# Reading a minibinder interface on a head-tail joining protein

The binder covers a surface where a helical stretch of the target, rich in aromatic, aliphatic and acidic side chains, lies beside strand and loop residues. The target is a head-tail joining protein from Stenotrophomonas, possibly just one domain of it.

Target sequence: MSDADMAFADLHVDLFEVFGRDGTVRRGSADAVPVRVVIEQGVERYGTNGEVVATVTVLSFMSSQWVPSAGDVVAVGAWIKKVEVLDSDDGFVAKAVMYG

Starting binder sequence: QKLLSEKEFRKNLKKIIKFAKKFMRKIKKEGEKNGKNEKKATRLIDFASEIMKAYLKAQKEGIKVRIESNGYVFELDPKKNDITLTETEEEEEQ

Backbone model:
Amino acid sequence: MSDADMAFADLHVDLFEVFGRDGTVRRGSADAVPVRVVIEQGVERYGTNGEVVATVTVLSFMSSQWVPSAGDVVAVGAWIKKVEVLDSDDGFVAKAVMYG
Amino acid sequence: QKLLSEKEFRKNLKKIIKFAKKFMRKIKKEGEKNGKNEKKATRLIDFASEIMKAYLKAQKEGIKVRIESNGYVFELDPKKNDITLTETEEEEEQ
């Protein structure tokens, strides 16, 4: 792992520490595991013509901690939502669109 | 024109991290004041990934890189030892 890889990984840890929330994620019948997630509500999704086609909640995960999949159940305090789809994973940050 | 040494790239890496942390603290402070920082936080998180990709490309290929996205500009020219990491415009006033 290069100095740059380590520095940027550490930066993402700091960003998630400052902006994230502690929660758990559960897949199928497996036990829930701790995760730290960044929640963004009200994210607009656009069609090919630039029109808003949806407004969703997106969760960001550190990819090293968890890469979400459809059906995963995330709990942050009383907030409990299911992952609809993995939106992206750039090797540091994996993003999921949540139901509801 | 001479490409940046590995030592010079390391110095630039430290500057990048320092600026990113400055932006992180600014966003945190705004969130404490306004109660809204989700969009800006997500944008900085995403931009940090973009900077890393661009930084590695400049180091490996010896070419100038420039990213303007998420409300930030990153530029690094390995032939001139020029580095820029700035905000391009105010995102929101809320």

The 94-residue binder meets this surface with its first and second helices. All structures and binding effects described here come from computer prediction, not from experiments. Each trial makes one or more replacements in the binder and is compared with the baseline, the best design up to that point.

## Trial 1: M24Y

What happens when a methionine in the first helix becomes tyrosine?

Prediction: M24Y is strongly disfavored by the calculation. Binder M24 lies against target D14, L15, V18 and F19, whereas the tyrosine variant cannot be placed reliably on the target. A flexible chain probably fits among these neighbors better than a rigid ring.

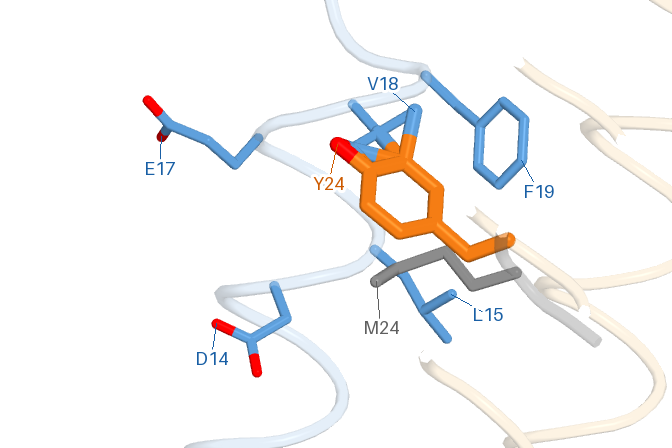
M24Y beside target D14, L15, E17, V18 and F19, with the old side chain gray, the new one orange and target residues blue. Only one of the repeated predictions is pictured each time, with dashes for its possible hydrogen bonds; a bond that most other predictions lack is treated as absent in the text.

## Trial 2: I16V/A20S

How does the first helix respond to a shorter side chain at 16 and a hydroxyl at 20?

Prediction: The modelled interface deteriorates sharply, leaving no trustworthy arrangement. In the baseline, binder I16 touches target F8 and binder A20 touches target L11. Valine has less reach and serine brings polarity to an oily contact, so either could be responsible.

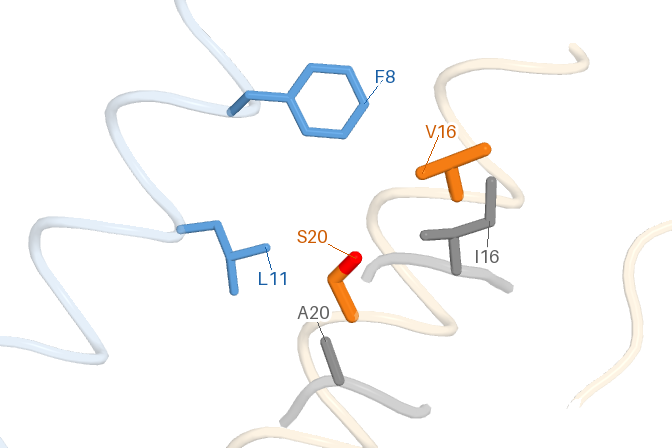
I16V/A20S with target F8 and L11.

## Trial 3: R10K/I45L

What follows from exchanging two residues for close chemical relatives?

Prediction: Predicted affinity is far lower, and the binding geometry becomes uncertain. Binder R10 forms a salt bridge with target D3. Binder I45 nestles among target L15, F16, V38 and V93, and its backbone hydrogen-bonds to target H12. Charge and hydrophobicity are preserved, which suggests that shape matters at one or both positions.

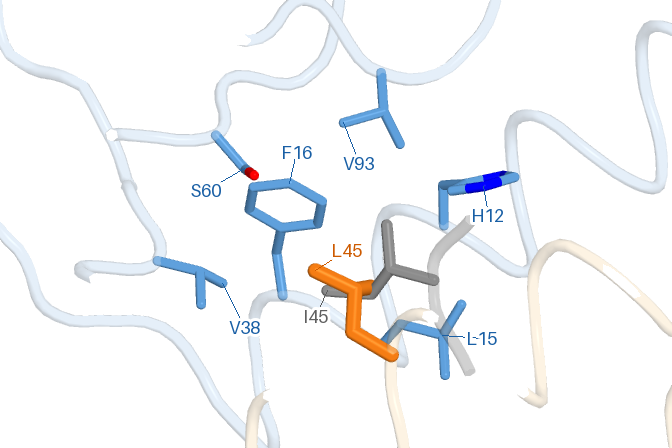
I45L among target H12, L15, F16, V38, S60 and V93.

## Trial 4: A41L

What does leucine do in place of alanine at 41, in the second helix?

Prediction: A41L is predicted to be severely damaging. Binder A41 rests directly against target F19, and with leucine the model finds no dependable complex. A methyl group may already fill the available space.

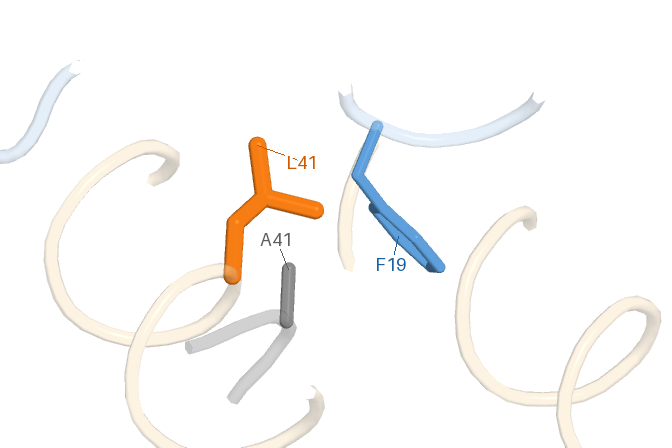
A41L next to target F19.

## Trial 5: I27M

How does methionine compare with isoleucine at 27, in the first helix?

Prediction: By the model, the variant is much less likely to bind, and its position on the target is unresolved. Binder I27 also meets target F19. Both side chains are hydrophobic, but branched isoleucine may give the ring firmer support than a mobile methionine.

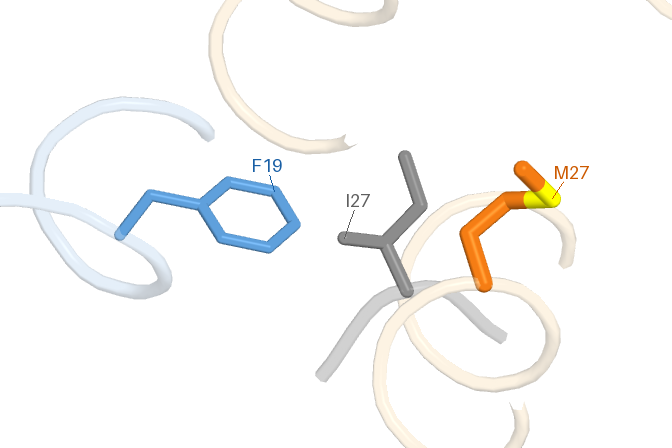
I27M next to target F19.

## Trial 6: A20P

What is the effect of proline at 20?

Prediction: The calculation heavily disfavors A20P. Binder A20 sits against target L11, which proline only grazes. Binder L13 loses target F8, binder I17 loses target A7, and the backbone hydrogen bond from binder I45 to target H12 disappears. New contacts, including a salt bridge from binder K53 to target D90, do not compensate. Proline lacks an amide hydrogen and plausibly distorts the first helix.

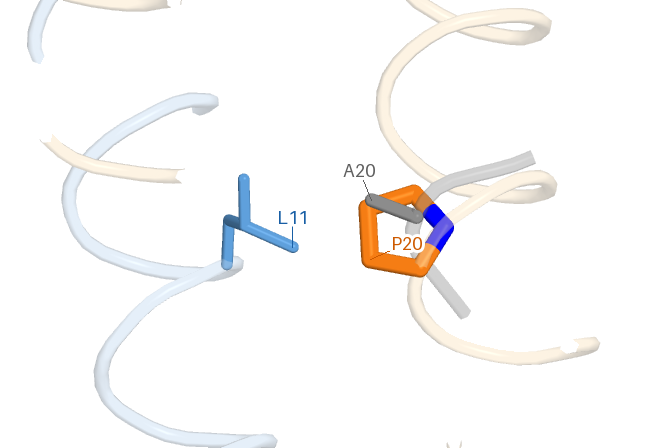
A20P beside target L11.

## Trial 7: A48G/M52A

What if two side chains in the second helix shrink together?

Prediction: The pair is predicted to be highly damaging. Binder A48 lightly brushes target F8, L11, H12 and L15, while glycine brushes only H12. Alanine at 52 still meets target F8 and F92, as methionine does. Other contacts shift, with binder I17 losing target L11 and binder M24 losing target F19. Reduced bulk or glycine's weak helix preference could explain the result, but neither replacement is isolated.

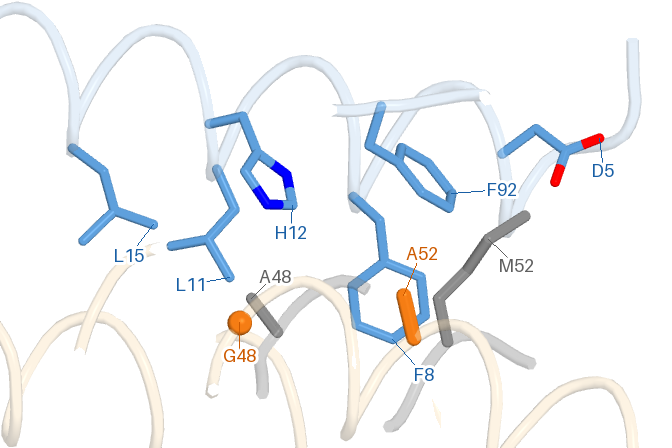
A48G/M52A with target D5, F8, L11, H12, L15 and F92.

## Trial 8: A41Y

How does an aromatic ring fare at 41?

Prediction: Predicted affinity falls steeply. The contact between binder A41 and target F19 gives way to a complex too uncertain to interpret. Leucine and tyrosine differ in chemistry but are both much larger than alanine, so crowding is the simplest inference.

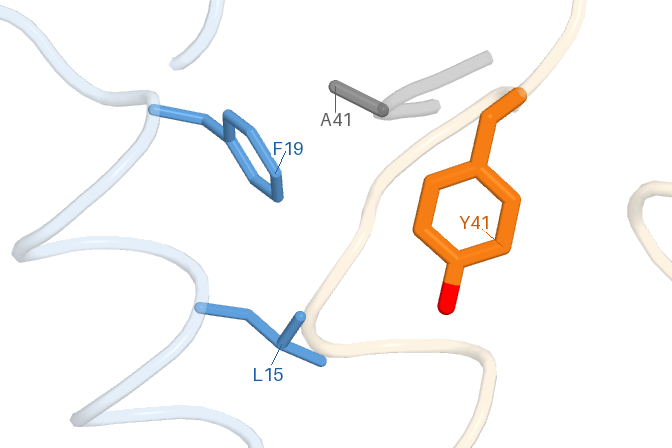
A41Y laid onto the earlier design's pose, with target L15 and F19.

## Trial 9: I51W

What does tryptophan do at 51, in the second helix?

Prediction: I51W is strongly disfavored by the calculation. Binder I51 touches target F8, and tryptophan keeps that contact while also reaching target L11. The contacts do not explain the loss, although the bulky ring may strain its surroundings. Touching more of the target does not guarantee a better design.

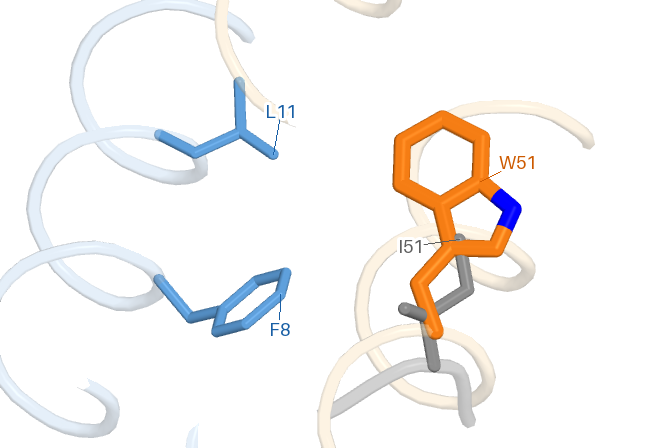
I51W with target F8 and L11.

## Trial 10: L13R/S49N

What comes of arginine in the first helix together with asparagine in the second?

Prediction: The design is far less likely to bind, by the model, which settles on no reliable placement. Binder L13 covers target A4, A7 and F8, a nonpolar patch seemingly ill suited to a charge. Binder S49 hydrogen-bonds to target H12 and D90, and asparagine may not match that geometry. Either replacement could account for the loss.

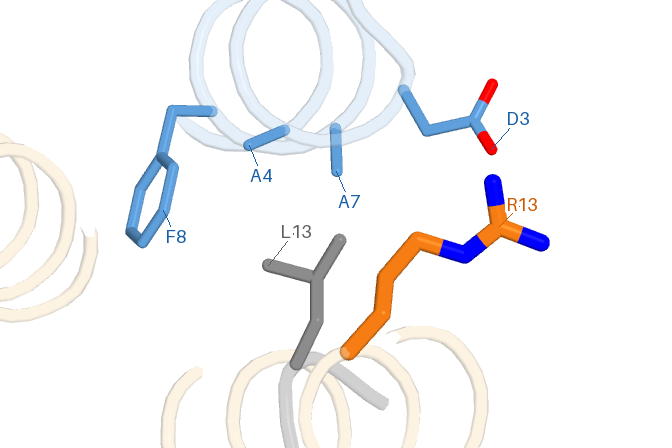
L13R laid onto the earlier design's pose, with target D3, A4, A7 and F8.

## Trial 11: I51Y

How does tyrosine compare with isoleucine at 51?

Prediction: The modelled interface deteriorates greatly. Binder I51 leans on target F8, but the tyrosine variant yields no credible arrangement. Together with the tryptophan trial, this suggests that the position suits a compact aliphatic side chain better than a large ring.

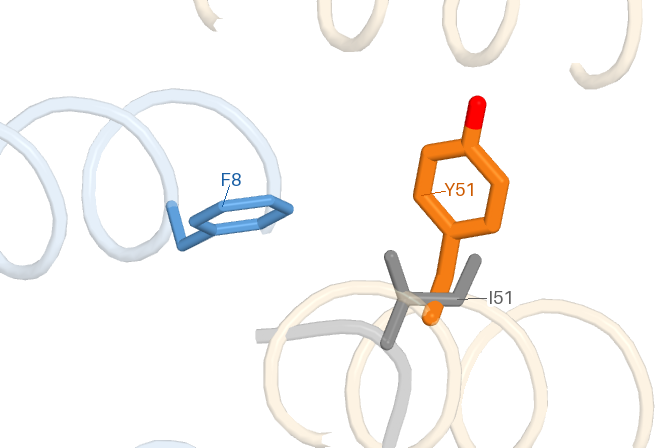
I51Y beside target F8.

## Trial 12: E38Q

What happens when glutamate 38, in the second helix, becomes a neutral amide?

Prediction: E38Q is predicted to be tolerated, with little change, and the baseline stays. Glutamine keeps the contact with target E40 but loses the hydrogen bond to the backbone of target Q41. That bond may contribute little, or removing a negative charge near E40 may offset its loss.

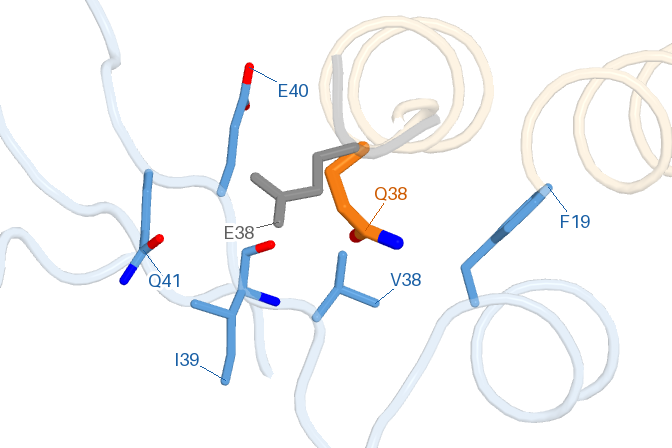
E38Q with target F19, V38, I39, E40 and Q41.

## Trial 13: K53F

What does phenylalanine do in place of lysine at 53, in the second helix?

Prediction: Predicted affinity is about the same, so K53F is not carried forward. Binder K53 only skims target D90, while phenylalanine lies against both D90 and F92. The added packing may be balanced by the loss of a positive charge near the acid.

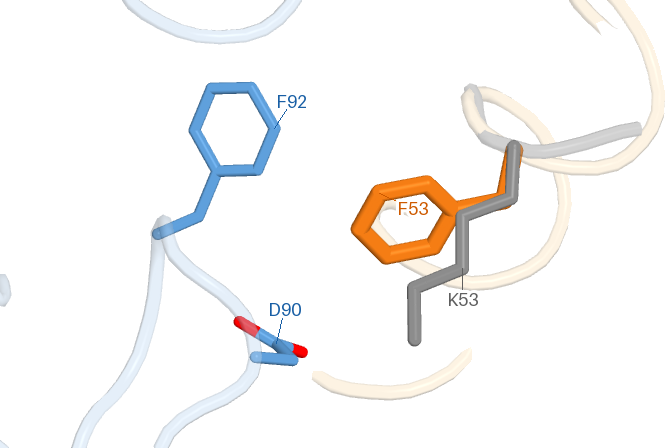
K53F with target D90 and F92.

## Trial 14: A48L

What is the effect of leucine at 48?

Prediction: A48L is predicted to be damaging, though less so than the earlier losses. Alanine's glancing contacts become firm ones with target L11 and L15, and binder E38 gains target I39. However, binder I17 loses target A7, F8 and L11. Leucine seems to make its own contacts at the expense of the first helix.

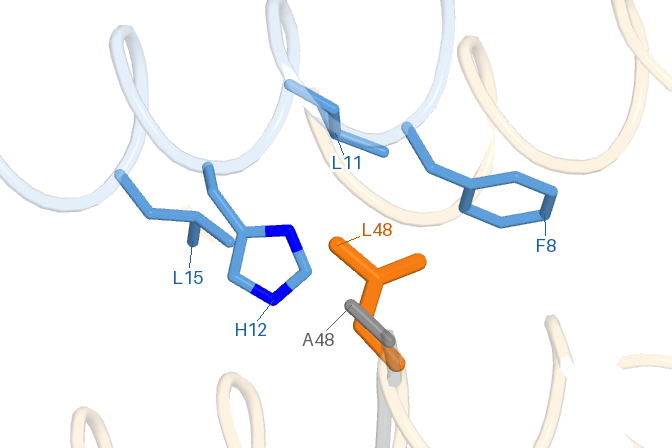
A48L among target F8, L11, H12 and L15.

## Trial 15: S49Q

How does glutamine compare with serine at 49?

Prediction: Predicted affinity is much lower, and the complex is no longer well defined. The short hydroxyl side chain of binder S49 hydrogen-bonds to target H12 and D90. Glutamine can form such bonds too, but is probably too long here, a reading also compatible with the earlier asparagine variant.

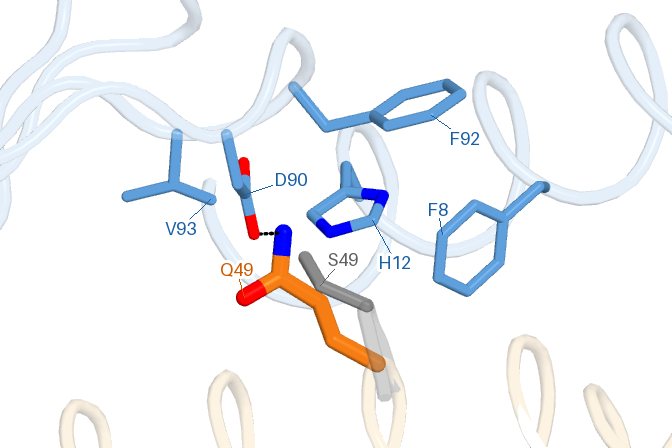
S49Q with target F8, H12, D90, F92 and V93.

## Trial 16: A48L/M52Y

What happens when leucine at 48 is combined with tyrosine at 52?

Prediction: The pair is predicted to be tolerated, roughly matching the baseline without replacing it. Binder L48 now meets target L11 and H12. Tyrosine keeps methionine's contacts with target F8 and F92 and adds a hydrogen bond to target D5. The first helix's contacts rearrange, with binder I16 and I17 both losing target F8. Since A48L alone is disfavored, tyrosine appears to offset its cost.

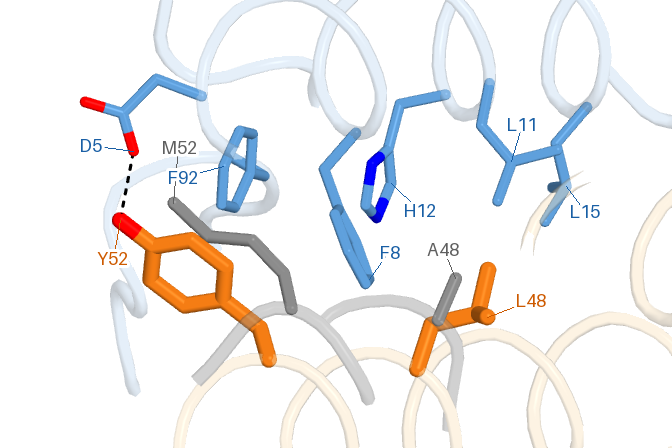
A48L/M52Y with target D5, F8, L11, H12, L15 and F92.

## Trial 17: F19I/K22L

What follows from placing isoleucine and leucine at the binder's own positions 19 and 22, in the first helix?

Prediction: F19I/K22L is favored by the calculation and becomes the baseline. Neither position touches the target consistently, before or after, so contacts do not explain the gain. Better packing or helix stability within the binder is possible, and the credit cannot be divided between the replacements.

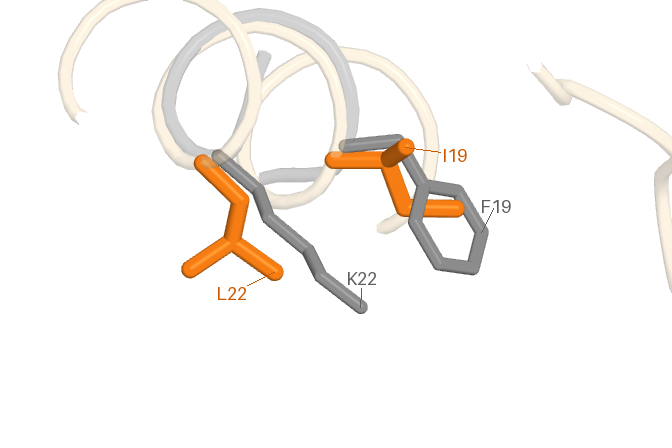
F19I/K22L in the binder, with no target residue close enough to be drawn.

## Trial 18: M52Y

What does tyrosine at 52 do in the baseline carrying F19I/K22L, with alanine at 48?

Prediction: The modelled interface improves, and M52Y is carried forward. Binder M52 touches target D5, F8 and F92. Tyrosine retains these, reaches target A4 and hydrogen-bonds to D5. Its ring plausibly suits the phenylalanines while its hydroxyl satisfies the acid. The gain comes despite binder D46 now lying near the similarly charged target D90.

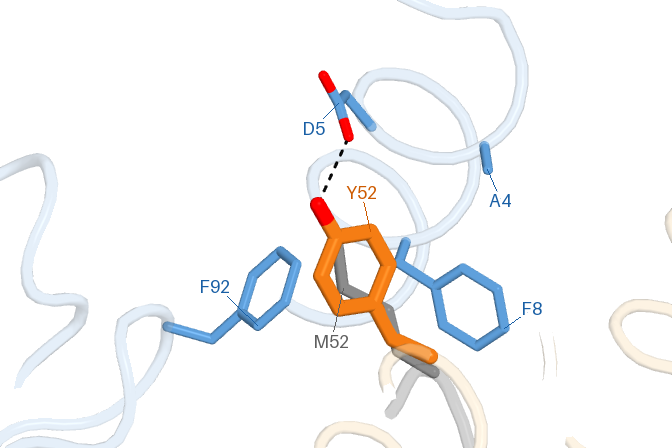
M52Y with target A4, D5, F8 and F92.

## What this target wants from a binder

The best design overall is F19I/K22L/M52Y, which has a confidently modelled interface and higher predicted affinity than the start.

Final binder sequence: QKLLSEKEFRKNLKKIIKIAKLFMRKIKKEGEKNGKNEKKATRLIDFASEIYKAYLKAQKEGIKVRIESNGYVFELDPKKNDITLTETEEEEEQ

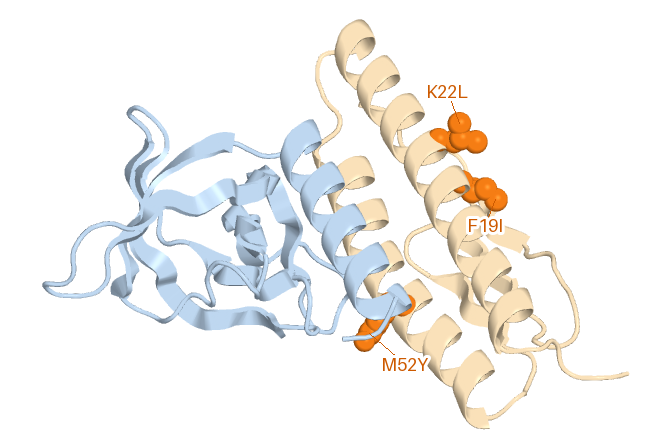
The whole final complex, with the target pale blue, the binder pale orange and side chains that differ from the start as orange spheres.

The predictions favor closely fitted hydrophobic side chains along the target's helical surface. Binder L13, I16, I17, A20 and I51 cover the region around target F8 and L11, while binder M24, I27 and A41 surround target F19. Binder I45 spans helical and strand residues. Single replacements support keeping methionine at 24, isoleucine at 27 and 51, and alanine at 20, 41 and 48. The evidence for 10, 13, 16 and 45 comes only from paired replacements.

Among polar contacts, the calculation favors a short serine at binder 49, facing target H12 and D90, and tyrosine at 52, joining aromatic packing to a hydrogen bond with target D5. Salt bridges from binder R10, K21 and D46 to target D3, D14 and K95, respectively, remain in the final model, though none is tested alone. Binder positions 38 and 53 accept the alternatives tried, and the aliphatic pair at 19 and 22 is favored without steady target contact.

The predictions argue against extra bulk at binder 41, 48 and 49, large rings at 24 and 51, and proline at 20. They favor a larger side chain where it adds a chemically matched contact while the surrounding packing stays intact.